# Designing a nanobody against a bacterial phosphoribosyl-ATP pyrophosphatase

This site on bacterial phosphoribosyl-ATP pyrophosphatase poses a problem of charge. It is mostly helical and crowded with carboxylates, interspersed with basic residues, histidines and tyrosines. Covering a charged group strips away its water, so a binder has to offer something in return.

Target sequence: MNHKSRPLDSLEQTILSRKQSPSEKSYTTQLLTGGIEKIGGKIIEEAAEVVEAAGESGEEGRQHTICEAGDVLYHLLVLMAYRGVSLAEVEAELARRFGVSGLEEKASRER

Starting nanobody: EVQLVESGGGVVQPGGSLRLSCAASGFTLSLYRMYWYRQAAGIERELIASIRRRRRRNYVDSVKGRFTISRDNSENTMYLQMNSLRAEDTGLYYCAAGRGSPLDIGDYWGQGTLVTVSS

Predicted structure:
């Protein structure tokens, strides 16, 4: 199944673009310059915000959770790009954990 | 149209207090992170306080313990309570809002409100 312009794929490409073309005014550049300690601190901070948001009642709490989860995902993608890890590689690892590699299962279904 | 409008600036003596307001129109603040920036004459605009969508707050060292950022989502407004004001607090104060943009901190900016602490 081919997903055209999935938001996480687009976000990864934007982050990689900033890595290749640094700008002092770009938050992504500031994170990459700060390295693992800065990026990791933000991941932990945003994860705490997700947990707090999930504890809020009602639709407002649900919407806050969505927003904070997005921030966690963004910072995680920045750390991955810093370390040279792609989103596709992480997805392949998850697919392997389902007991069948994504490529092998797809090939067996298309034969 | 989306706007952020600051108010509450003015002239105050050292040691005094001011409360700045940042009212949003054209969008709802509840999903936004909010920020206060300060710009003194001849200096780059600096971030001095931030508040997350819920209530986690951050301050630069020069204002910690003197300034308090807060928000009232039902009034669609953010505040900055400034106590124990000093001459070096003089400047143009801007509010900003960002929905957690991965590329920039603030998606929207106010025009600024002037605070003068006269010695």
């Amino acid at each position: 199944m081919n997903h055209k312009s999935r938001p996480l794929d687009s976000l990864e490409q934007t982050i990689l673009s900033r890595k290749q073309s640094p700008s002092e005014k770009s938050y992504t550049t500031q994170l990459l310059t700060g390295g693992i300690e800065k990026i990791g601190g933000k991941i932990i901070e945003e994860a705490a915000e997700v947990v707090e948001a999930a504890g809020e009642s009602g639709e407002e709490g649900r919407q806050h959770t969505i927003c904070e989860a997005g921030d966690v995902l963004y910072h995680l993608l920045v750390l991955m790009a810093y370390r040279g890890v792609s989103l596709a590689e992480v997805e392949a690892e998850l697919a392997r954990r389902f007991g069948v590699s994504g490529l092998e299962e797809k090939a067996s279904r298309e034969r | 149209e989306v706007q952020l409008v600051e108010s509450g600036g003015g002239v105050v003596q050292p040691g005094g207090s001011l409360r700045l307001s940042c009212a949003a129109s054209g969008f709802t603040l509840s999903l936004y992170r909010m920020y206060w920036y300060r710009q003194a004459a001849g200096i780059e605009r600096e971030l001095i306080a931030s508040i997350r969508r819920r209530r986690r707050r951050n301050y630069v060292d020069s204002v910690k313990g003197r300034f308090t950022i807060s928000r009232d989502n039902s009034e669609n407004t953010m505040y900055l309570q400034m106590n124990s004001l000093r001459a070096e607090d003089t400047g143009l104060y801007y509010c900003a809002a960002g929905r957690g943009s991965p590329l920039d901190i603030g998606d929207y900016w106010g025009q600024g409100t002037l605070v003068t602490v006269s010695s």

Numbering is sequential along each chain and follows no antibody scheme. All structures and effects on binding here are computed, not measured. Each candidate makes its swaps in the binder, starting from the best design so far.

1. R52N replaces a CDR2 arginine that forms salt bridges with target E45 and E46 and rests against E49, but sits near the like charge of K42. Computed binding is essentially unchanged, and the starting design stays. The asparagine hydrogen-bonds to target E49, while binder R54 gains salt bridges to target E49 and E52, which may offset the lost pairings.

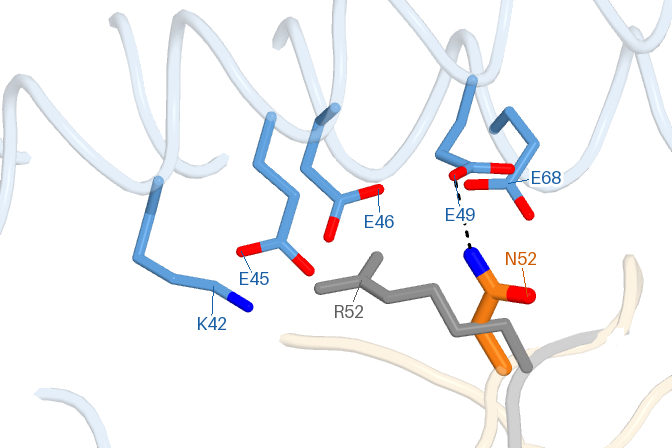
R52N, with the old side chain in gray, the new one in orange, and target K42, E45, E46, E49 and E68 in blue. The close-ups each come from a single predicted structure, whose polar contacts are dashed; some don't hold up in repeat predictions, and the text doesn't count them.

2. R52Y puts an aromatic ring in place of the same arginine, beside target K42, E45, E46 and E49. Computed binding goes up sharply, making this the best design so far. The tyrosine hydrogen-bonds to target K42, E45 and E46 and lies against E45 and E49; binder framework residue E44 also gains a salt bridge to target K25. Tyrosine probably suits this mixed patch because it fills the space without repelling the lysine, and its hydroxyl can both donate and accept hydrogen bonds.

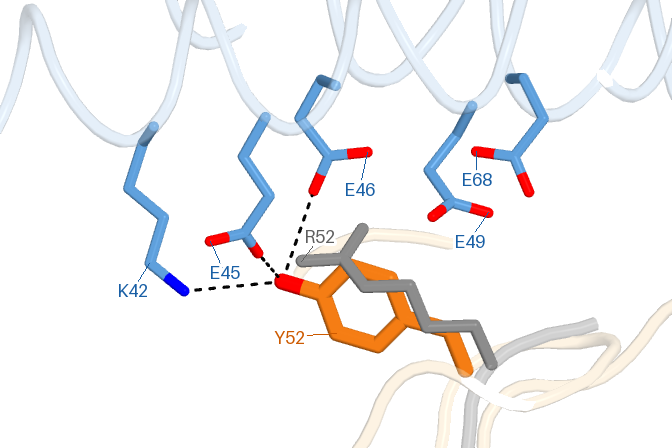
R52Y among target K42, E45, E46 and E49.

3. Y52D+S101D changes that tyrosine and a CDR3 serine that touches target Y74 and makes a backbone hydrogen bond to D71. Computed binding goes far down. No reliable bound structure emerges, plausibly because the added carboxylates face an already acidic surface.

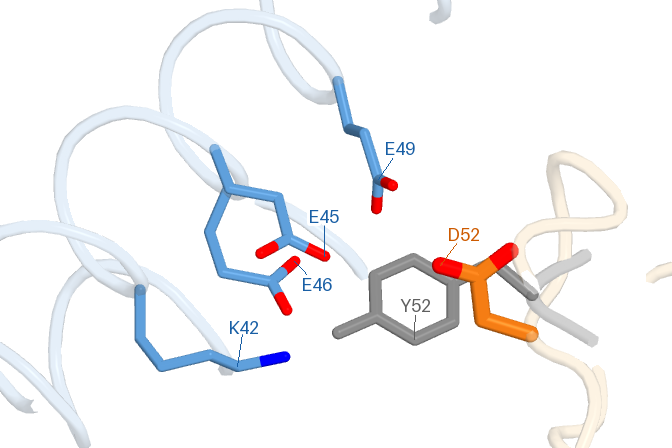
Y52D beside target K42, E45, E46 and E49.

4. R33D+Y52A reverses the charge of a CDR1 arginine paired with target E46, E68 and D71, and removes the tyrosine's hydrogen bonds to target K42, E45 and E46. The pair sends computed binding steeply down. The binder cannot be placed with confidence; repulsion, the missing ring or both could be responsible.

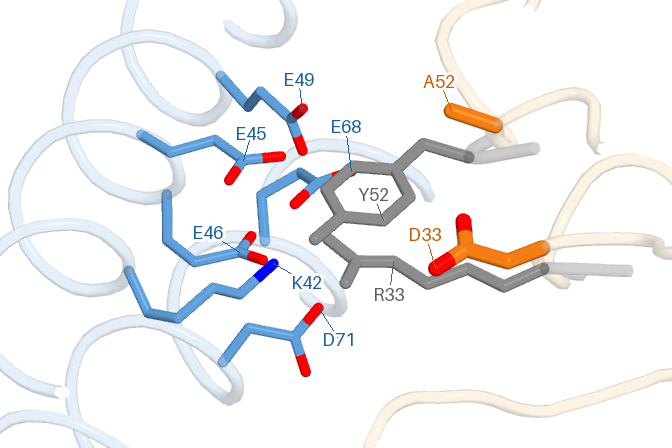
R33D+Y52A with target K42, E45, E46, E68 and D71.

5. S101P+L103A alters the serine beside target D71 and Y74 and a CDR3 leucine touching target L11 and Y74. Computed binding goes up, and both swaps are carried forward. The new proline nestles against target Y27 and Y74, the alanine makes no lasting contact, and binder P102 now meets target L11 and T14. Proline may stiffen the loop while offering the tyrosines a nonpolar face, though neither swap is tested alone.

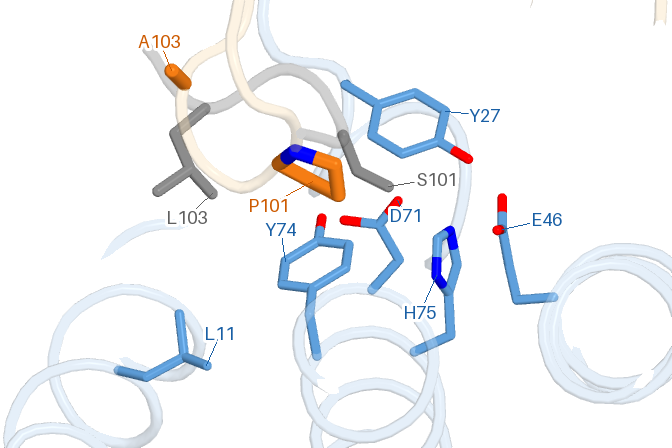
S101P+L103A near target L11, Y27, D71 and Y74.

6. R33S+R54L removes the arginine now paired with target E46 and D71, along with a CDR2 arginine that bridges to target E56 and E60 and hydrogen-bonds to H64. Computed binding drops heavily. The serine has no stable partner, while the leucine touches target E49, E52, A53, H64 and E68. Nonpolar contact with these largely acidic neighbors seems a poor substitute for salt bridges.

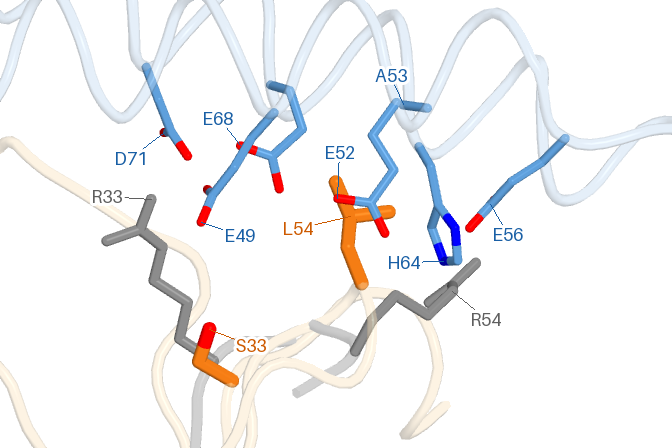
R33S+R54L with target E49, E52, E56, H64, E68 and D71.

7. S30H+R54S enlarges a CDR1 serine that only grazes target E60 and shortens the arginine reaching target E56, E60 and H64. Computed binding falls a long way, and the model settles on no clear arrangement. Losing the arginine is a likely cause, but the histidine may contribute.

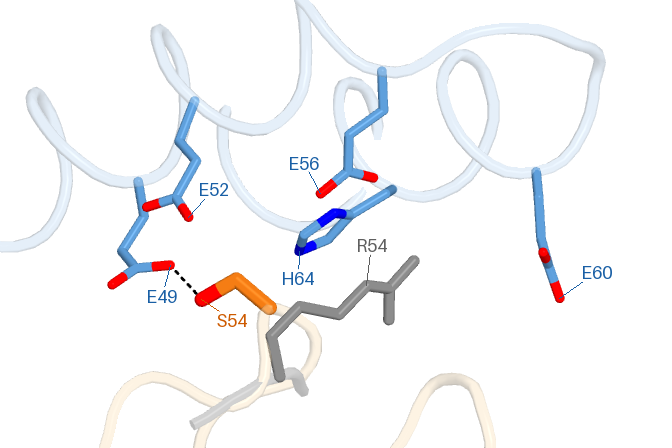
R54S near target E56, E60 and H64.

8. Y52S+N58K exchanges the tyrosine bonded to target K42, E45 and E46, and a CDR2 asparagine with no regular partner. Computed binding goes down. The serine holds no contact, while the lysine pairs with target E45 but lies near the positive K42. The new salt bridge may repay part of what the tyrosine supplied.

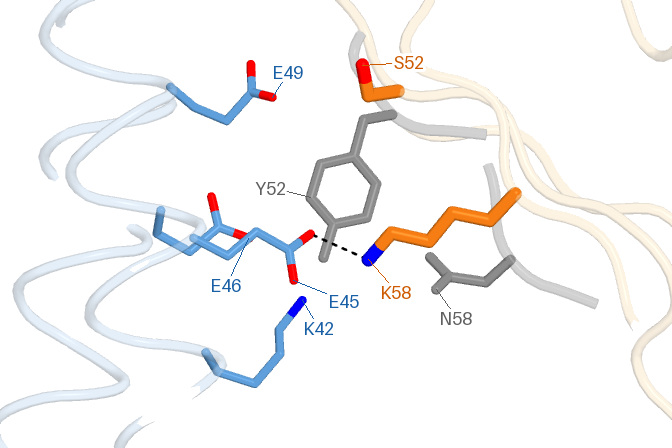
Y52S+N58K beside target K42, E45, E46 and E49.

9. R54H+P101W replaces the arginine at target E56, E60 and H64 and the proline against target Y27 and Y74. There is a large fall in computed binding, with no dependable structure to inspect. Histidine is shorter than arginine and mostly neutral, and tryptophan may crowd the tyrosines.

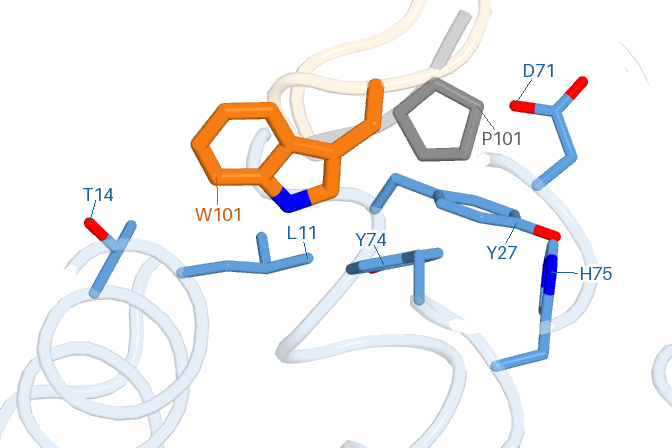
P101W with target Y27, D71, Y74 and H75.

10. Y52H+G100K changes the tyrosine at target K42, E45 and E46 and a CDR3 glycine that brushes target D71. Computed binding goes down sharply, and the binder's position becomes uncertain. Histidine may not reach the tyrosine's partners, and the loop may need glycine's small size or flexibility.

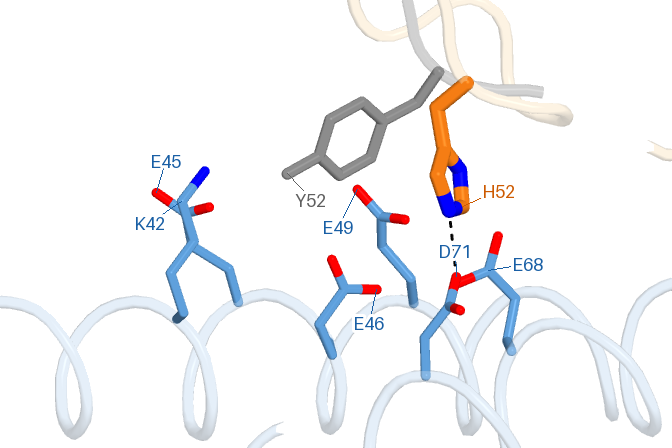
Y52H among target K42, E45, E46 and E49.

11. P102E+G106L swaps a CDR3 proline touching target L11, T14 and Y74, and a glycine in the same loop with no persistent contact. Computed binding rises, and this candidate becomes the best design so far. The glutamate lies against target Y27 and Y74, while the leucine finds no steady partner. Binder P101 trades target Y27 for D71 and H75, and binder D104 settles against target Y27. The loop may simply sit better, but the contacts do not reveal which swap is responsible.

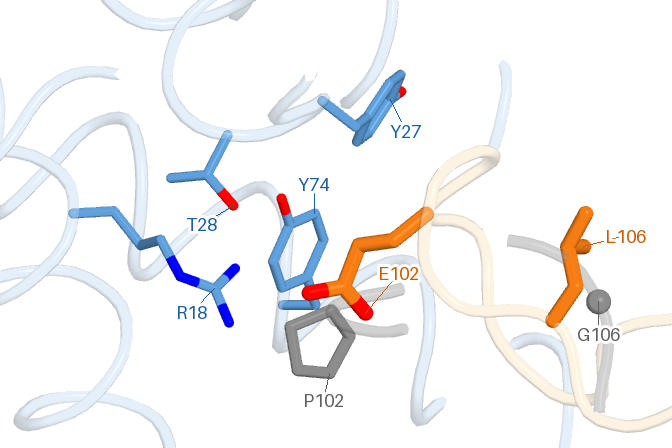
P102E+G106L near target R18, Y27, T28 and Y74, with the old binder laid onto the new pose.

12. L31F+R54H enlarges a CDR1 leucine resting on target Q63, H64 and C67 and replaces the arginine at target E56, E60 and H64. Computed binding goes far down, leaving no trustworthy pose. Crowding around target H64 and lost salt bridges are both plausible causes.

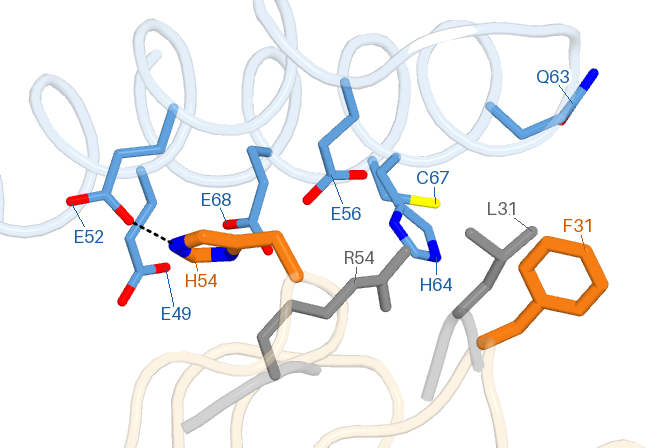
L31F+R54H with target E56, Q63, H64 and C67.

13. R53K+R56N alters two CDR2 arginines: the first pairs with target E68 and D71 and lies along H64 and C67, and the second pairs with target E45 and E49. Computed binding drops steeply. No convincing complex forms in the model, which suggests that keeping a positive charge at binder position 53 is not enough to cover both changes.

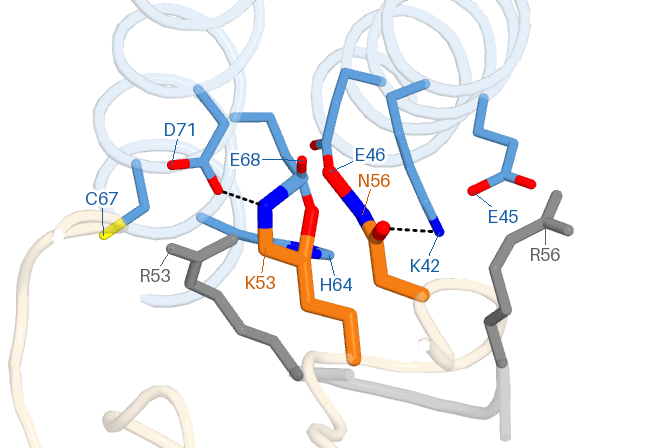
R53K+R56N near target E45, H64, C67, E68 and D71.

14. R53Y+R56K changes the same arginines, the partners of target E68 and D71 and of E45 and E49. Again computed binding goes down by a wide margin, and the pose is unresolved. Tyrosine cannot replace a salt bridge, and lysine lacks arginine's broad hydrogen-bonding head, so either swap could be at fault.

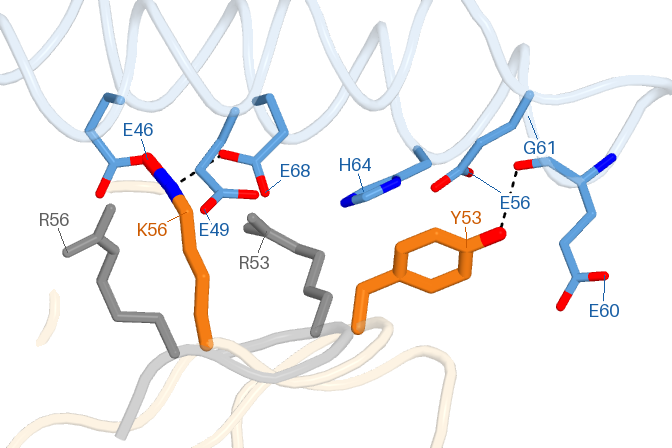
R53Y+R56K with target E46, E49, H64 and E68.

15. R33L+Y52F removes the charge facing target E46 and D71 and the hydroxyl facing target K42, E45 and E46. Computed binding falls sharply. The binder shifts: the phenylalanine sits against target Y27, E46, D71 and H75, and the leucine only skims D71. The lost polar groups probably help fix the binder's position, though their shares cannot be separated.

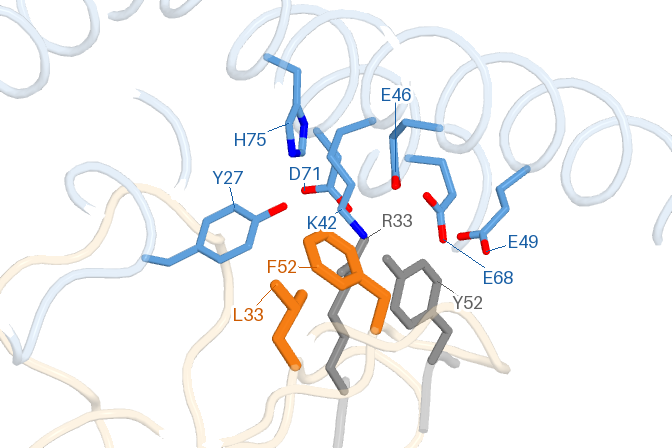
R33L+Y52F among target Y27, K42, E46, D71 and H75.

16. S30M+R56K replaces the serine, now hydrogen-bonded to target E60, and the arginine paired with target E45 and E49. Computed binding goes a long way down, without a reliable model of the complex. Net charge is unchanged, so side-chain shape or hydrogen bonding likely matters at one or both positions.

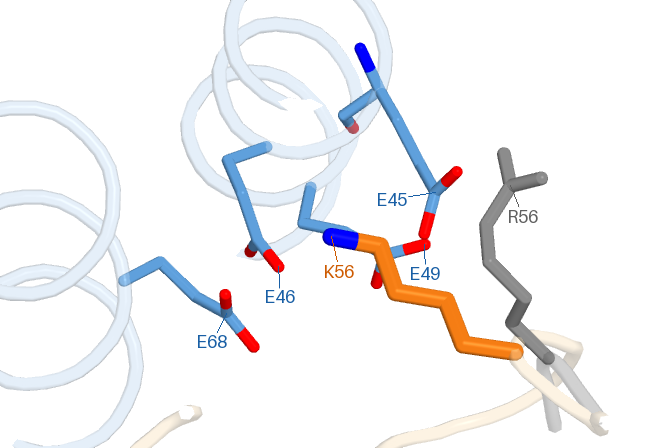
R56K near target E45, E46, E49 and E68, with the variant laid onto the earlier design's pose.

17. R54K alone changes the arginine that bridges to target E56 and E60 and hydrogen-bonds to H64. Computed binding goes down heavily. The lysine merely rests against target H64, and binder Y52 loses its hydrogen bond to target E45 and its contact with E49. Charge alone is evidently insufficient here; arginine's longer reach and flat guanidinium group probably let it hold several partners at once.

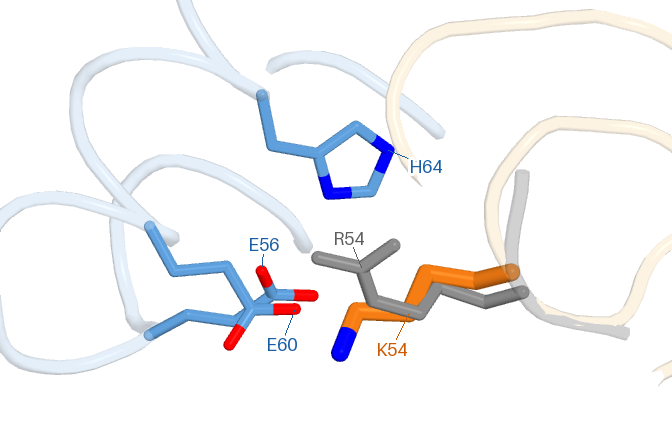
R54K beside target E56, E60 and H64.

18. Y52N+E102M replaces the tyrosine bonded to target K42, E45 and E46 and the glutamate against target Y27 and Y74. A large drop in computed binding follows. The asparagine hydrogen-bonds only to target E49, the methionine keeps only target Y27, and binder R54 loses its bonds to target E60 and H64. Asparagine earlier did no better than arginine at position 52, so losing the tyrosine probably explains much of the fall.

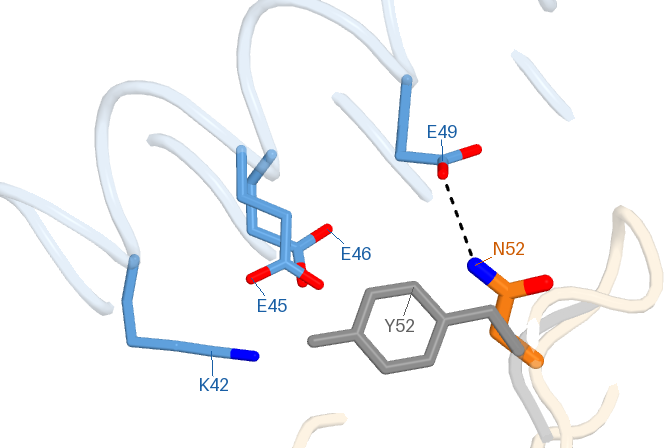
Y52N with target K42, E45, E46 and E49.

The best design overall is candidate 11, which carries R52Y+S101P+P102E+L103A+G106L. Its computed binding is far above that of the starting nanobody, and its interface is confidently predicted.

Final sequence: EVQLVESGGGVVQPGGSLRLSCAASGFTLSLYRMYWYRQAAGIERELIASIYRRRRRNYVDSVKGRFTISRDNSENTMYLQMNSLRAEDTGLYYCAAGRGPEADILDYWGQGTLVTVSS

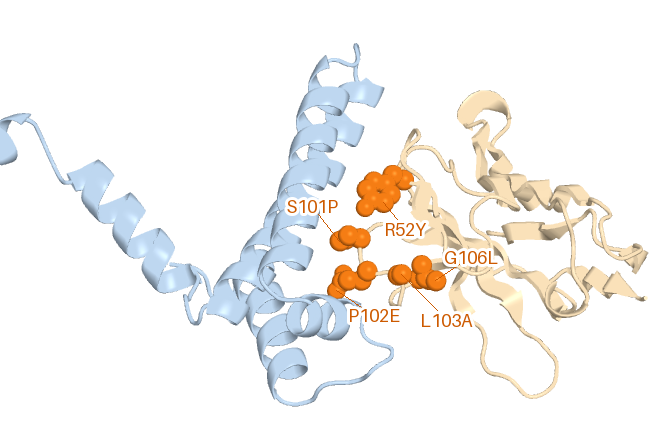
The whole final complex, with the target in pale blue, the binder in pale orange and the side chains that differ from the start as orange spheres.

The predictions favor a binder that meets this target's carboxylates with arginines: R33 for target E46 and D71, R53 for target E68 and D71, R54 for target E56 and E60, and R56 for target E45 and E49. The case is clearest for binder R54, where even lysine falls far short; the others change only in paired swaps. Binder R55 also pairs with target E52 but is untested. At binder position 52, where target K42 interrupts the acidic patch, the preferred side chain is tyrosine, which is neutral, long and able to hydrogen-bond to either charge.

In CDR3, the predictions favor binder P101 and E102 against the target's aromatic patch of Y27, Y74 and H75, accompanied by binder A103 and L106. In CDR1, they support keeping binder S30 near target E60 and binder L31 along target Q63, H64 and C67, although replacements there always come with an arginine swap. They argue against adding acids opposite the target's carboxylates, trading salt bridges for nonpolar contact, shrinking binder Y52, and treating lysine as interchangeable with arginine.